Interface mutations in a minibinder against a MerR family regulator

The starting design is a 69-residue minibinder that sets two helices against a mostly helical surface of its target, a MerR family transcriptional regulator from Desulfovibrionales. All structures here are computer models, and the effects on binding are predicted from them rather than measured.

Target sequence: MQIREHGLPAPSVRIGTREFLELTGLTEAALAELVRMNWIVPARTAQRECLFMAADVPRVRRYVRLCMDFELHAVAGSIIVDLLERIDMLERQVRSLSGR

Starting design: SLREMEKEGRNARVLKRMFREALERTGSLTLALRAWLAALEVQEANADNDDAEGVEREAERAVERVLSQ

Predicted complex (target, then binder):
């Protein structure tokens, strides 16, 4: 069981749409587009409300900032964020294998 | 608040500078974008740090690590 200790939400914490928008800086329309693209996949309650993982907040904040700074459409911005994350993962693997 | 808006303005300028300088230095959009991201991650990790110069120096060090590979 992971327990958050630093004032930040635990990665497994789920939050509602309003809080997710506030934390990420997305508009409702932008969020709807990311959901339609399956880039963010919320859980749904019995009342059809969306719950988002707090762990998605940093990823979406990077997406928002990237799209703003480079004037990207949603599809391009999401692809670039995914590729950047993959590059980071691969570099960590290479560093681990090489002992650096 | 006004202080928060000024901090965000400084942070935005740092990111643009890191991207631009990395692109000029390397000729690589990929490395420039990675430099931009490295600086952003430092700013996010230091959101509560009021030492703007210190945060910027840390961002510069992070960028140098990306570009020196």
């Amino acid at each position: 069981m992971q327990i958050r200790e630093h004032g930040l939400p635990a990665p497994s914490v789920r939050i509602g749409t309003r809080e997710f928008l506030e934390l990420t800086g997305l508009t409702e329309a932008a969020l709807a587009e990311l959901v339609r693209m399956n880039w963010i996949v919320p859980a749904r309650t019995a009342q059809r409300e969306c719950l988002f993982m707090a762990a998605d907040v940093p990823r979406v904040r990077r997406y928002v900032r990237l799209c703003m700074d480079f004037e990207l459409h949603a599809v391009a911005g999401s692809i670039i964020v995914d590729l950047l994350e993959r590059i980071d993962m691969l570099e960590r693997q290479v560093r681990s294998l090489s002992g650096r | 608040s006004l202080r928060e808006m000024e901090k965000e303005g400084r942070n935005a300028r740092v990111l643009k500078r890191m991207f631009r300088e990395a692109l000029e230095r390397t000729g690589s959009l990929t490395l420039a974008l990675r430099a931009w991201l490295a600086a952003l991650e430092v700013q996010e990790a230091n959101a509560d740090n009021d030492d703007a110069e210190g945060v910027e120096r840390e961002a510069e060090r992070a960028v140098e690590r990306v570009l020196s590979q």

The binder's second helix supplies most of the interface. Its W36 lies against target R65, L66, D69 and F70, its L33, L37 and L40 make neighbouring contacts, and its R34 and E44 form salt bridges with target E91 and R61, respectively. From the first helix, L15 meets target R65 and F19 meets target F70. Each trial mutates the best design so far, called the parent, and is compared with it.

Trial 1, L37A+L40D, replaces two leucines, the first resting on target R62 and L84 and the second on target R65. The pair is predicted to boost binding greatly, and the variant becomes the parent. A37 still touches target L84 and its backbone hydrogen-bonds to target R62. D40 forms salt bridges with both arginines, and binder E44 gains one with target R65. An acid probably suits this basic patch, while alanine may give it room, but neither mutation can be credited alone.

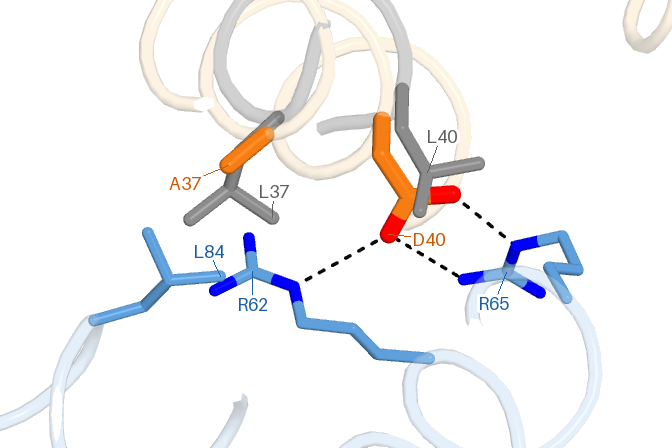
L37A+L40D beside target R62, R65 and L84, with old side chains in gray, new ones in orange and target residues in blue. The close-ups each come from a single predicted structure, whose polar contacts are dashed; the text goes by what most predictions agree on, which may be fewer bonds.

In trial 2, D48E lengthens a binder loop residue that touches target H6. Predicted binding is essentially unchanged, and the parent stays. Glutamate keeps both the charge and the contact.

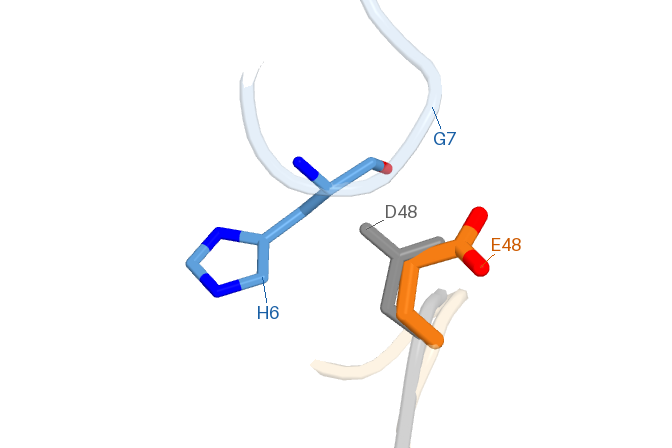
D48E with target H6 and G7.

Trial 3 makes E4S at a first-helix position with no lasting target contact. It has little predicted effect, and serine likewise finds no regular partner.

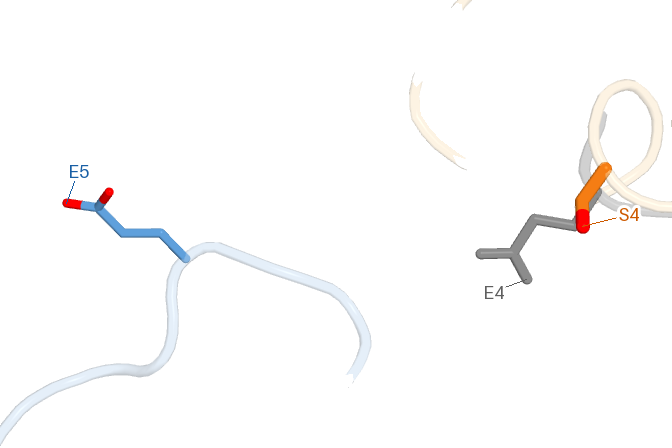
E4S with target E5.

Trial 4 replaces the same unengaged glutamate with an aromatic residue, E4F. Binding is expected to stay level. Even this large side chain makes no stable contact, suggesting that the position lies outside the interface.

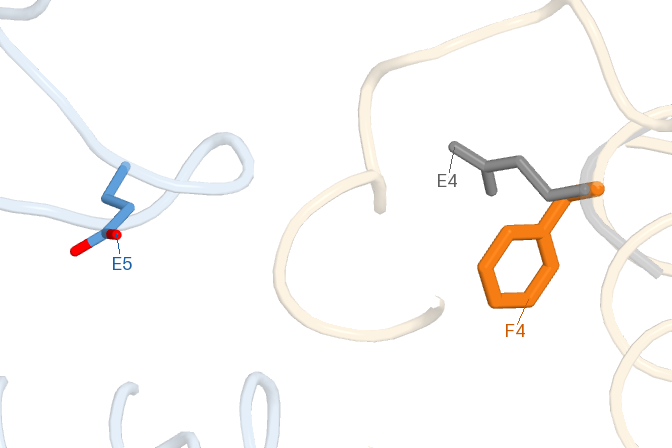
E4F with target E5.

In trial 5, E44D shortens an acid that touches target P58 and R61 and pairs with target R61 and R65. Modelled binding holds steady, so E44 is retained. Aspartate keeps both salt bridges and now lies against target R65, which suggests that charge matters more than reach here.

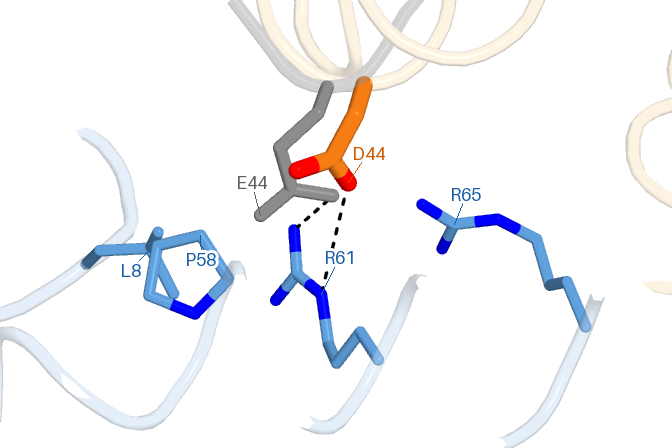
E44D among target L8, P58, R61 and R65.

Trial 6, D40Q+D48Q, neutralises the acid bridging target R62 and R65 and the one touching target H6. The combination is predicted to diminish binding and is dropped. Q40 touches and hydrogen-bonds to target R62, while Q48 has no persistent partner. Binder L15 settles against target R65, but binder E44 loses its bridge to that arginine. Lost charge pairing around position 40 is the likelier cause, though the two mutations are not separated.

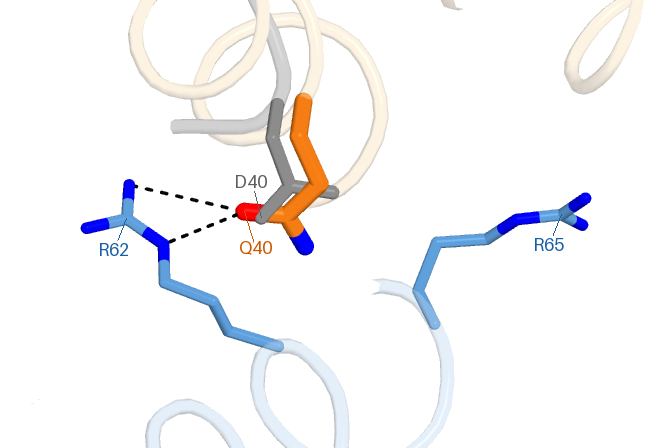
D40Q with target R62 and R65.

Trial 7 is L15K+W36V. In the parent, L15 only grazes target R65 and D69, whereas W36 contacts target R62, R65, L66, D69 and F70 and hydrogen-bonds to that aspartate. Binding is predicted to diminish sharply. The variant cannot be placed reliably on the target, so its contacts are unknown. Valine probably cannot fill the space of the indole ring, although the lysine may also contribute.

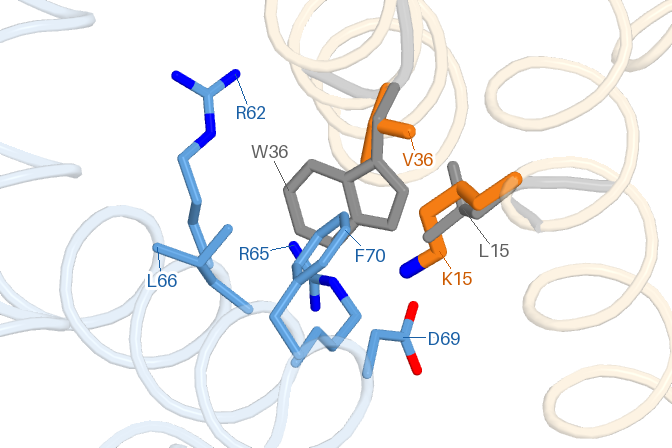
L15K+W36V overlaid on the parent's pose, with target R62, R65, L66, D69 and F70.

In trial 8, L33K puts a charge where leucine lies against target F70 and L84. This single mutation is predicted to diminish binding severely, and no dependable bound arrangement emerges. The likely cost is burying a charged amine among nonpolar side chains.

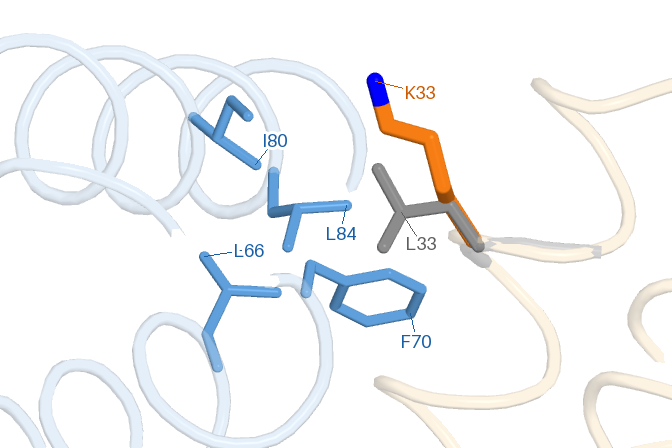
L33K overlaid on the parent's pose, with target L66, F70, I80 and L84.

Trial 9, R34F+D40T, replaces the arginine that touches target I87 and pairs with target E91, along with the aspartate that bridges target R62 and R65. Together they are predicted to diminish binding greatly, leaving the binder's placement uncertain. Neither new residue can form a salt bridge, so the loss may reflect two charged anchors being removed at once.

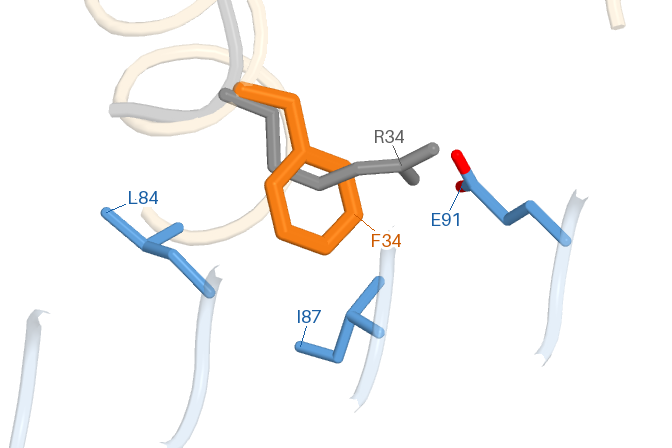
R34F with target L84, I87 and E91.

Trial 10 changes the loop contact with target H6 through D48T. The prediction is about the same as for the parent, which is kept. Threonine only brushes target E5, implying that the histidine contact contributes little.

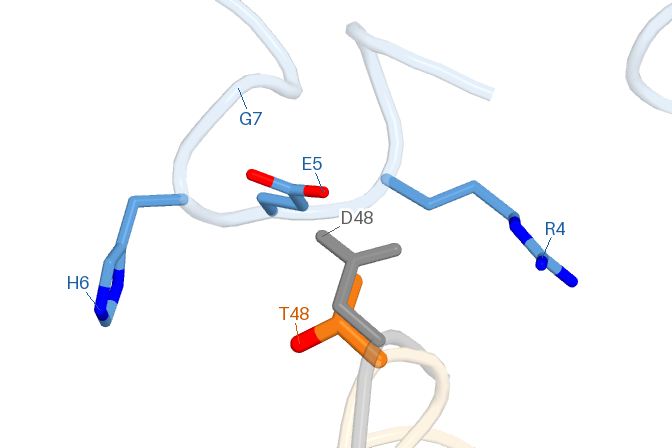
D48T with target R4, E5, H6 and G7.

In trial 11, R34M+D48L alters the binder's partner for target I87 and E91 and its partner for target H6. The variant is predicted to diminish binding and is set aside. M34 makes only glancing contact with target I87 and E91, while L48 lies along target E5, H6 and G7, and binder E44 adds packing against target R65. Since position 48 tolerates other substitutions, the missing salt bridge to target E91 is the more plausible cause.

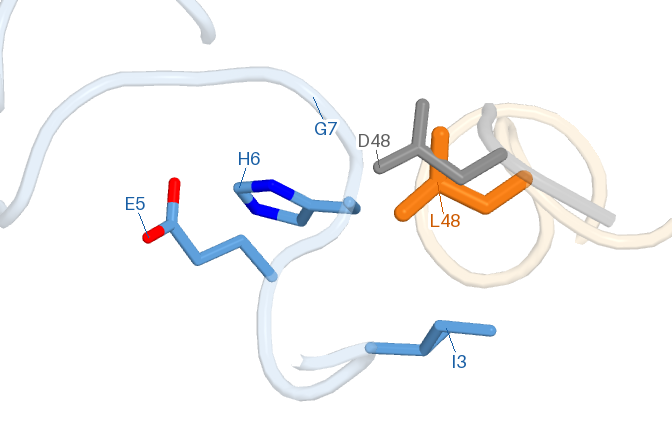
D48L with target I3, E5, H6 and G7.

Trial 12, L15D+E41Q, changes a leucine at the fringe of target R65 and D69 and a glutamate close to the like-charged target D88. Computed binding hardly moves, and neither mutation is kept. Q41 lightly touches target R62 and D88, while D15 sits near target D69. Relieving one repulsion while creating another may cancel out, or both effects may be small.

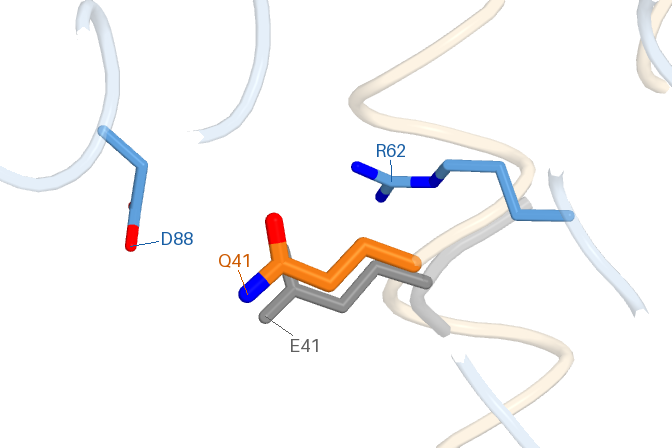
E41Q with target R62 and D88.

In trial 13, A37V enlarges the alanine that touches target L84 and hydrogen-bonds through its backbone to target R62. The mutation is predicted to diminish binding. Valine keeps the leucine contact but not the hydrogen bond, and binder R34 comes away from target I87, although binder E41 gains a salt bridge with target R62. A branched side chain probably disturbs the close seating of the helix.

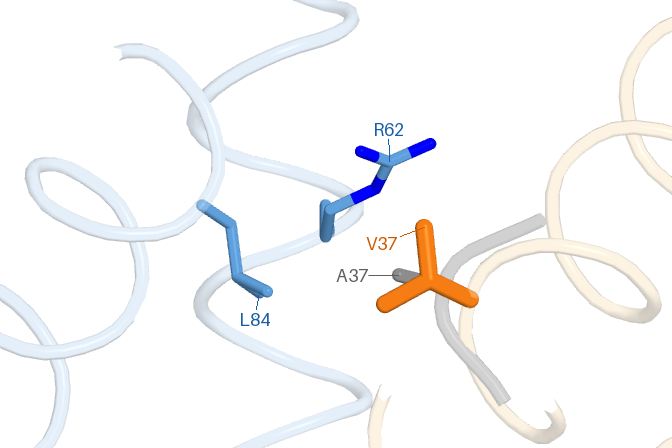
A37V with target R62 and L84.

Trial 14 makes L15R, where leucine scarcely reaches target R65 and D69. It is predicted to boost binding, and this variant becomes the parent. R15 forms a salt bridge with target D69 and lies against target R65, so the new pairing apparently outweighs the nearness of two positive charges. Binder L33 also trades target F70 for I80, and binder A37 loses its backbone hydrogen bond, which suggests that this bond is dispensable.

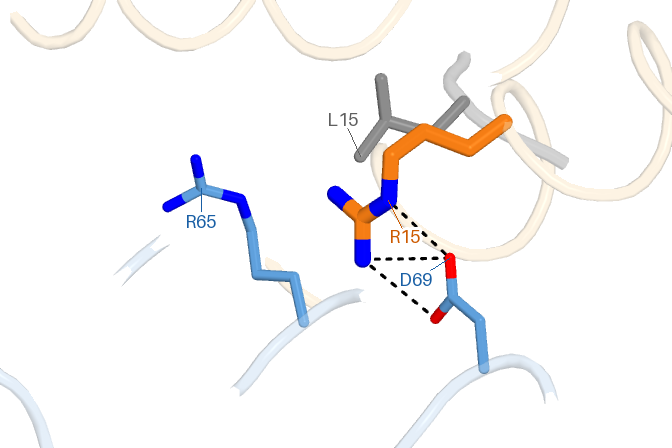
L15R with target R65 and D69.

In trial 15, D48G removes the side chain that rests on target H6. No appreciable change in binding is predicted, and D48 stays. Glycine makes no sustained contact, again suggesting that this loop position carries little of the interface.

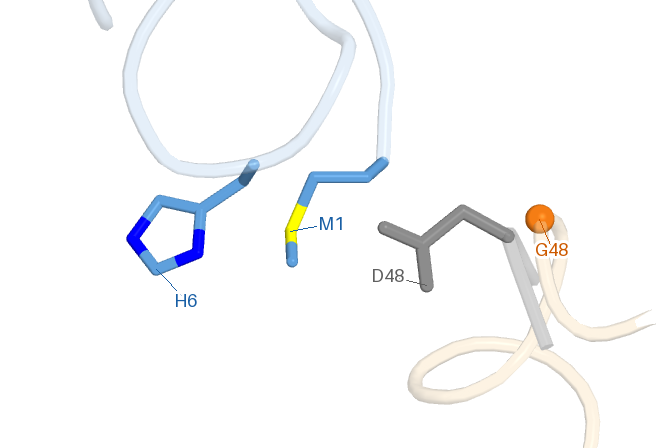
D48G with target M1 and H6.

Trial 16, R34N+W36F, replaces the arginine paired with target E91 and the tryptophan spanning target R62, R65, L66, D69 and F70. Binding is predicted to diminish steeply, and the model yields no trustworthy complex. Asparagine lacks the charge, and phenylalanine is smaller than tryptophan and cannot donate its hydrogen bond to target D69. Either loss, or both, could be responsible.

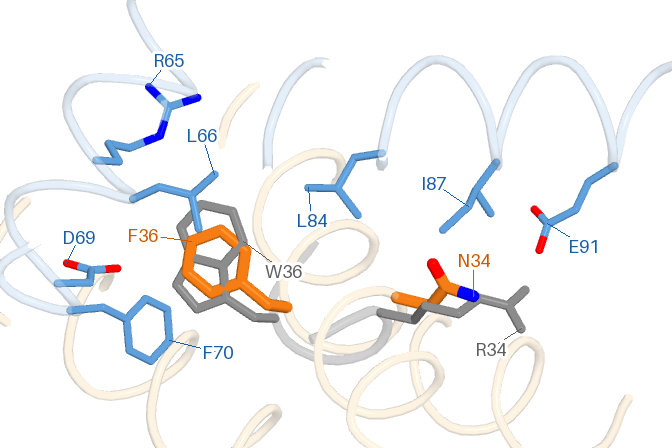
R34N+W36F with target R65, L66, D69, F70, L84, I87 and E91.

In trial 17, R15H exchanges the arginine that lies on target R65 and pairs with target D69. This is predicted to diminish binding by a wide margin. Histidine only skims those residues, while binder L33 regains target F70. A shorter, mostly neutral side chain probably cannot sustain the salt bridge, but the contacts do not explain the size of the drop, since leucine lacks that bridge too.

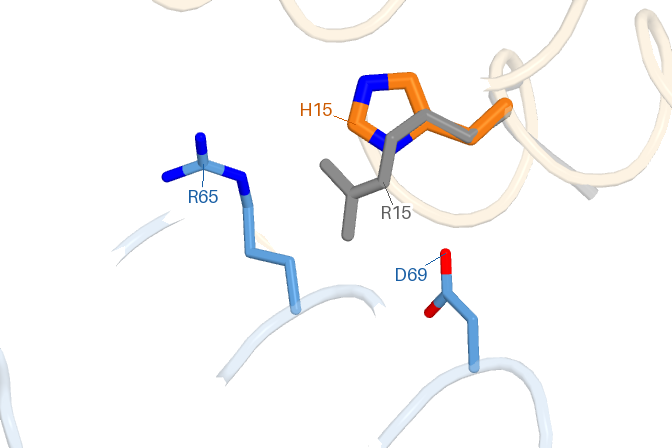
R15H with target R65 and D69.

Trial 18, W36D+D48N, replaces the tryptophan seated among target R62, R65, L66, D69 and F70 and the loop aspartate touching target H6. The pair is predicted to diminish binding heavily, with no well-defined placement for the binder. Given the tolerance at position 48, W36D is the probable cause, as it removes a broad ring and would put an acid near target D69.

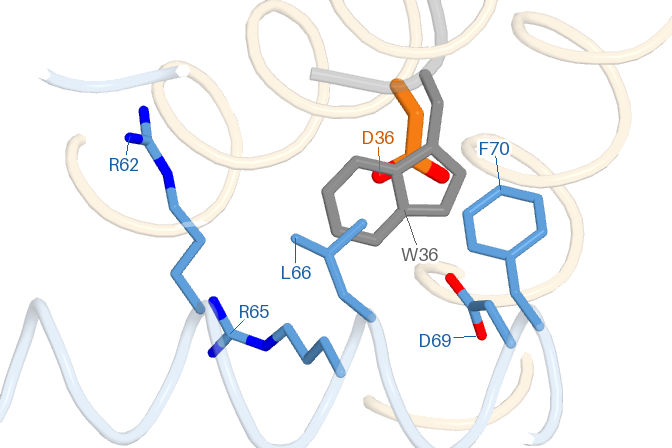
W36D with target R62, R65, L66, D69 and F70.

The best design overall is the trial 14 variant, L15R+L37A+L40D. Together these mutations are predicted to boost binding greatly over the starting design, and the interface is modelled with confidence.

Final design: SLREMEKEGRNARVRKRMFREALERTGSLTLALRAWAAADEVQEANADNDDAEGVEREAERAVERVLSQ

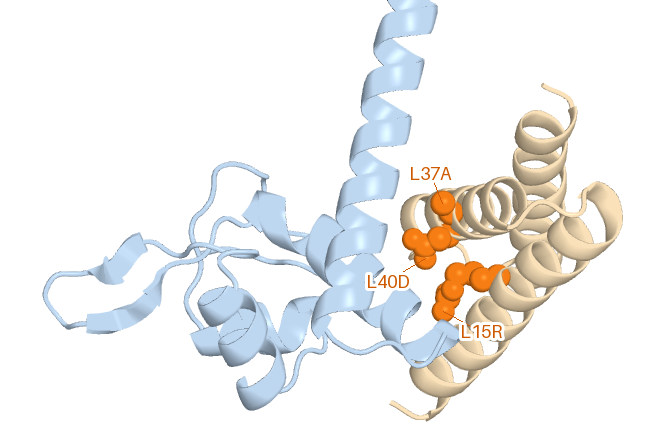
The whole final complex, with the target in pale blue, the binder in pale orange and the side chains that differ from the start as orange spheres.

Against this target, the predictions favor a nonpolar core flanked by matched charges. In the core, binder W36 covers target L66 and F70 and hydrogen-bonds to target D69, and every variant lacking it fares far worse, though each carries a second mutation. Binder position 33 favors a hydrophobic residue against target I80 and L84, and position 37 a small one such as alanine. Binder F19 and K16 touch target F70 and D69, respectively, but are untested.

Around the core, the predictions favor binder acids at 40 and 44 facing target R61, R62 and R65, an arginine at 15 for target D69, and an arginine at 34 for target E91. The evidence for positions 34 and 40 comes only from paired mutations. Binder positions 4 and 48 tolerate varied side chains. The changes to avoid are a lysine at 33, added bulk at 37, a smaller residue at 36, histidine at 15, and neutral replacements at 34 or 40.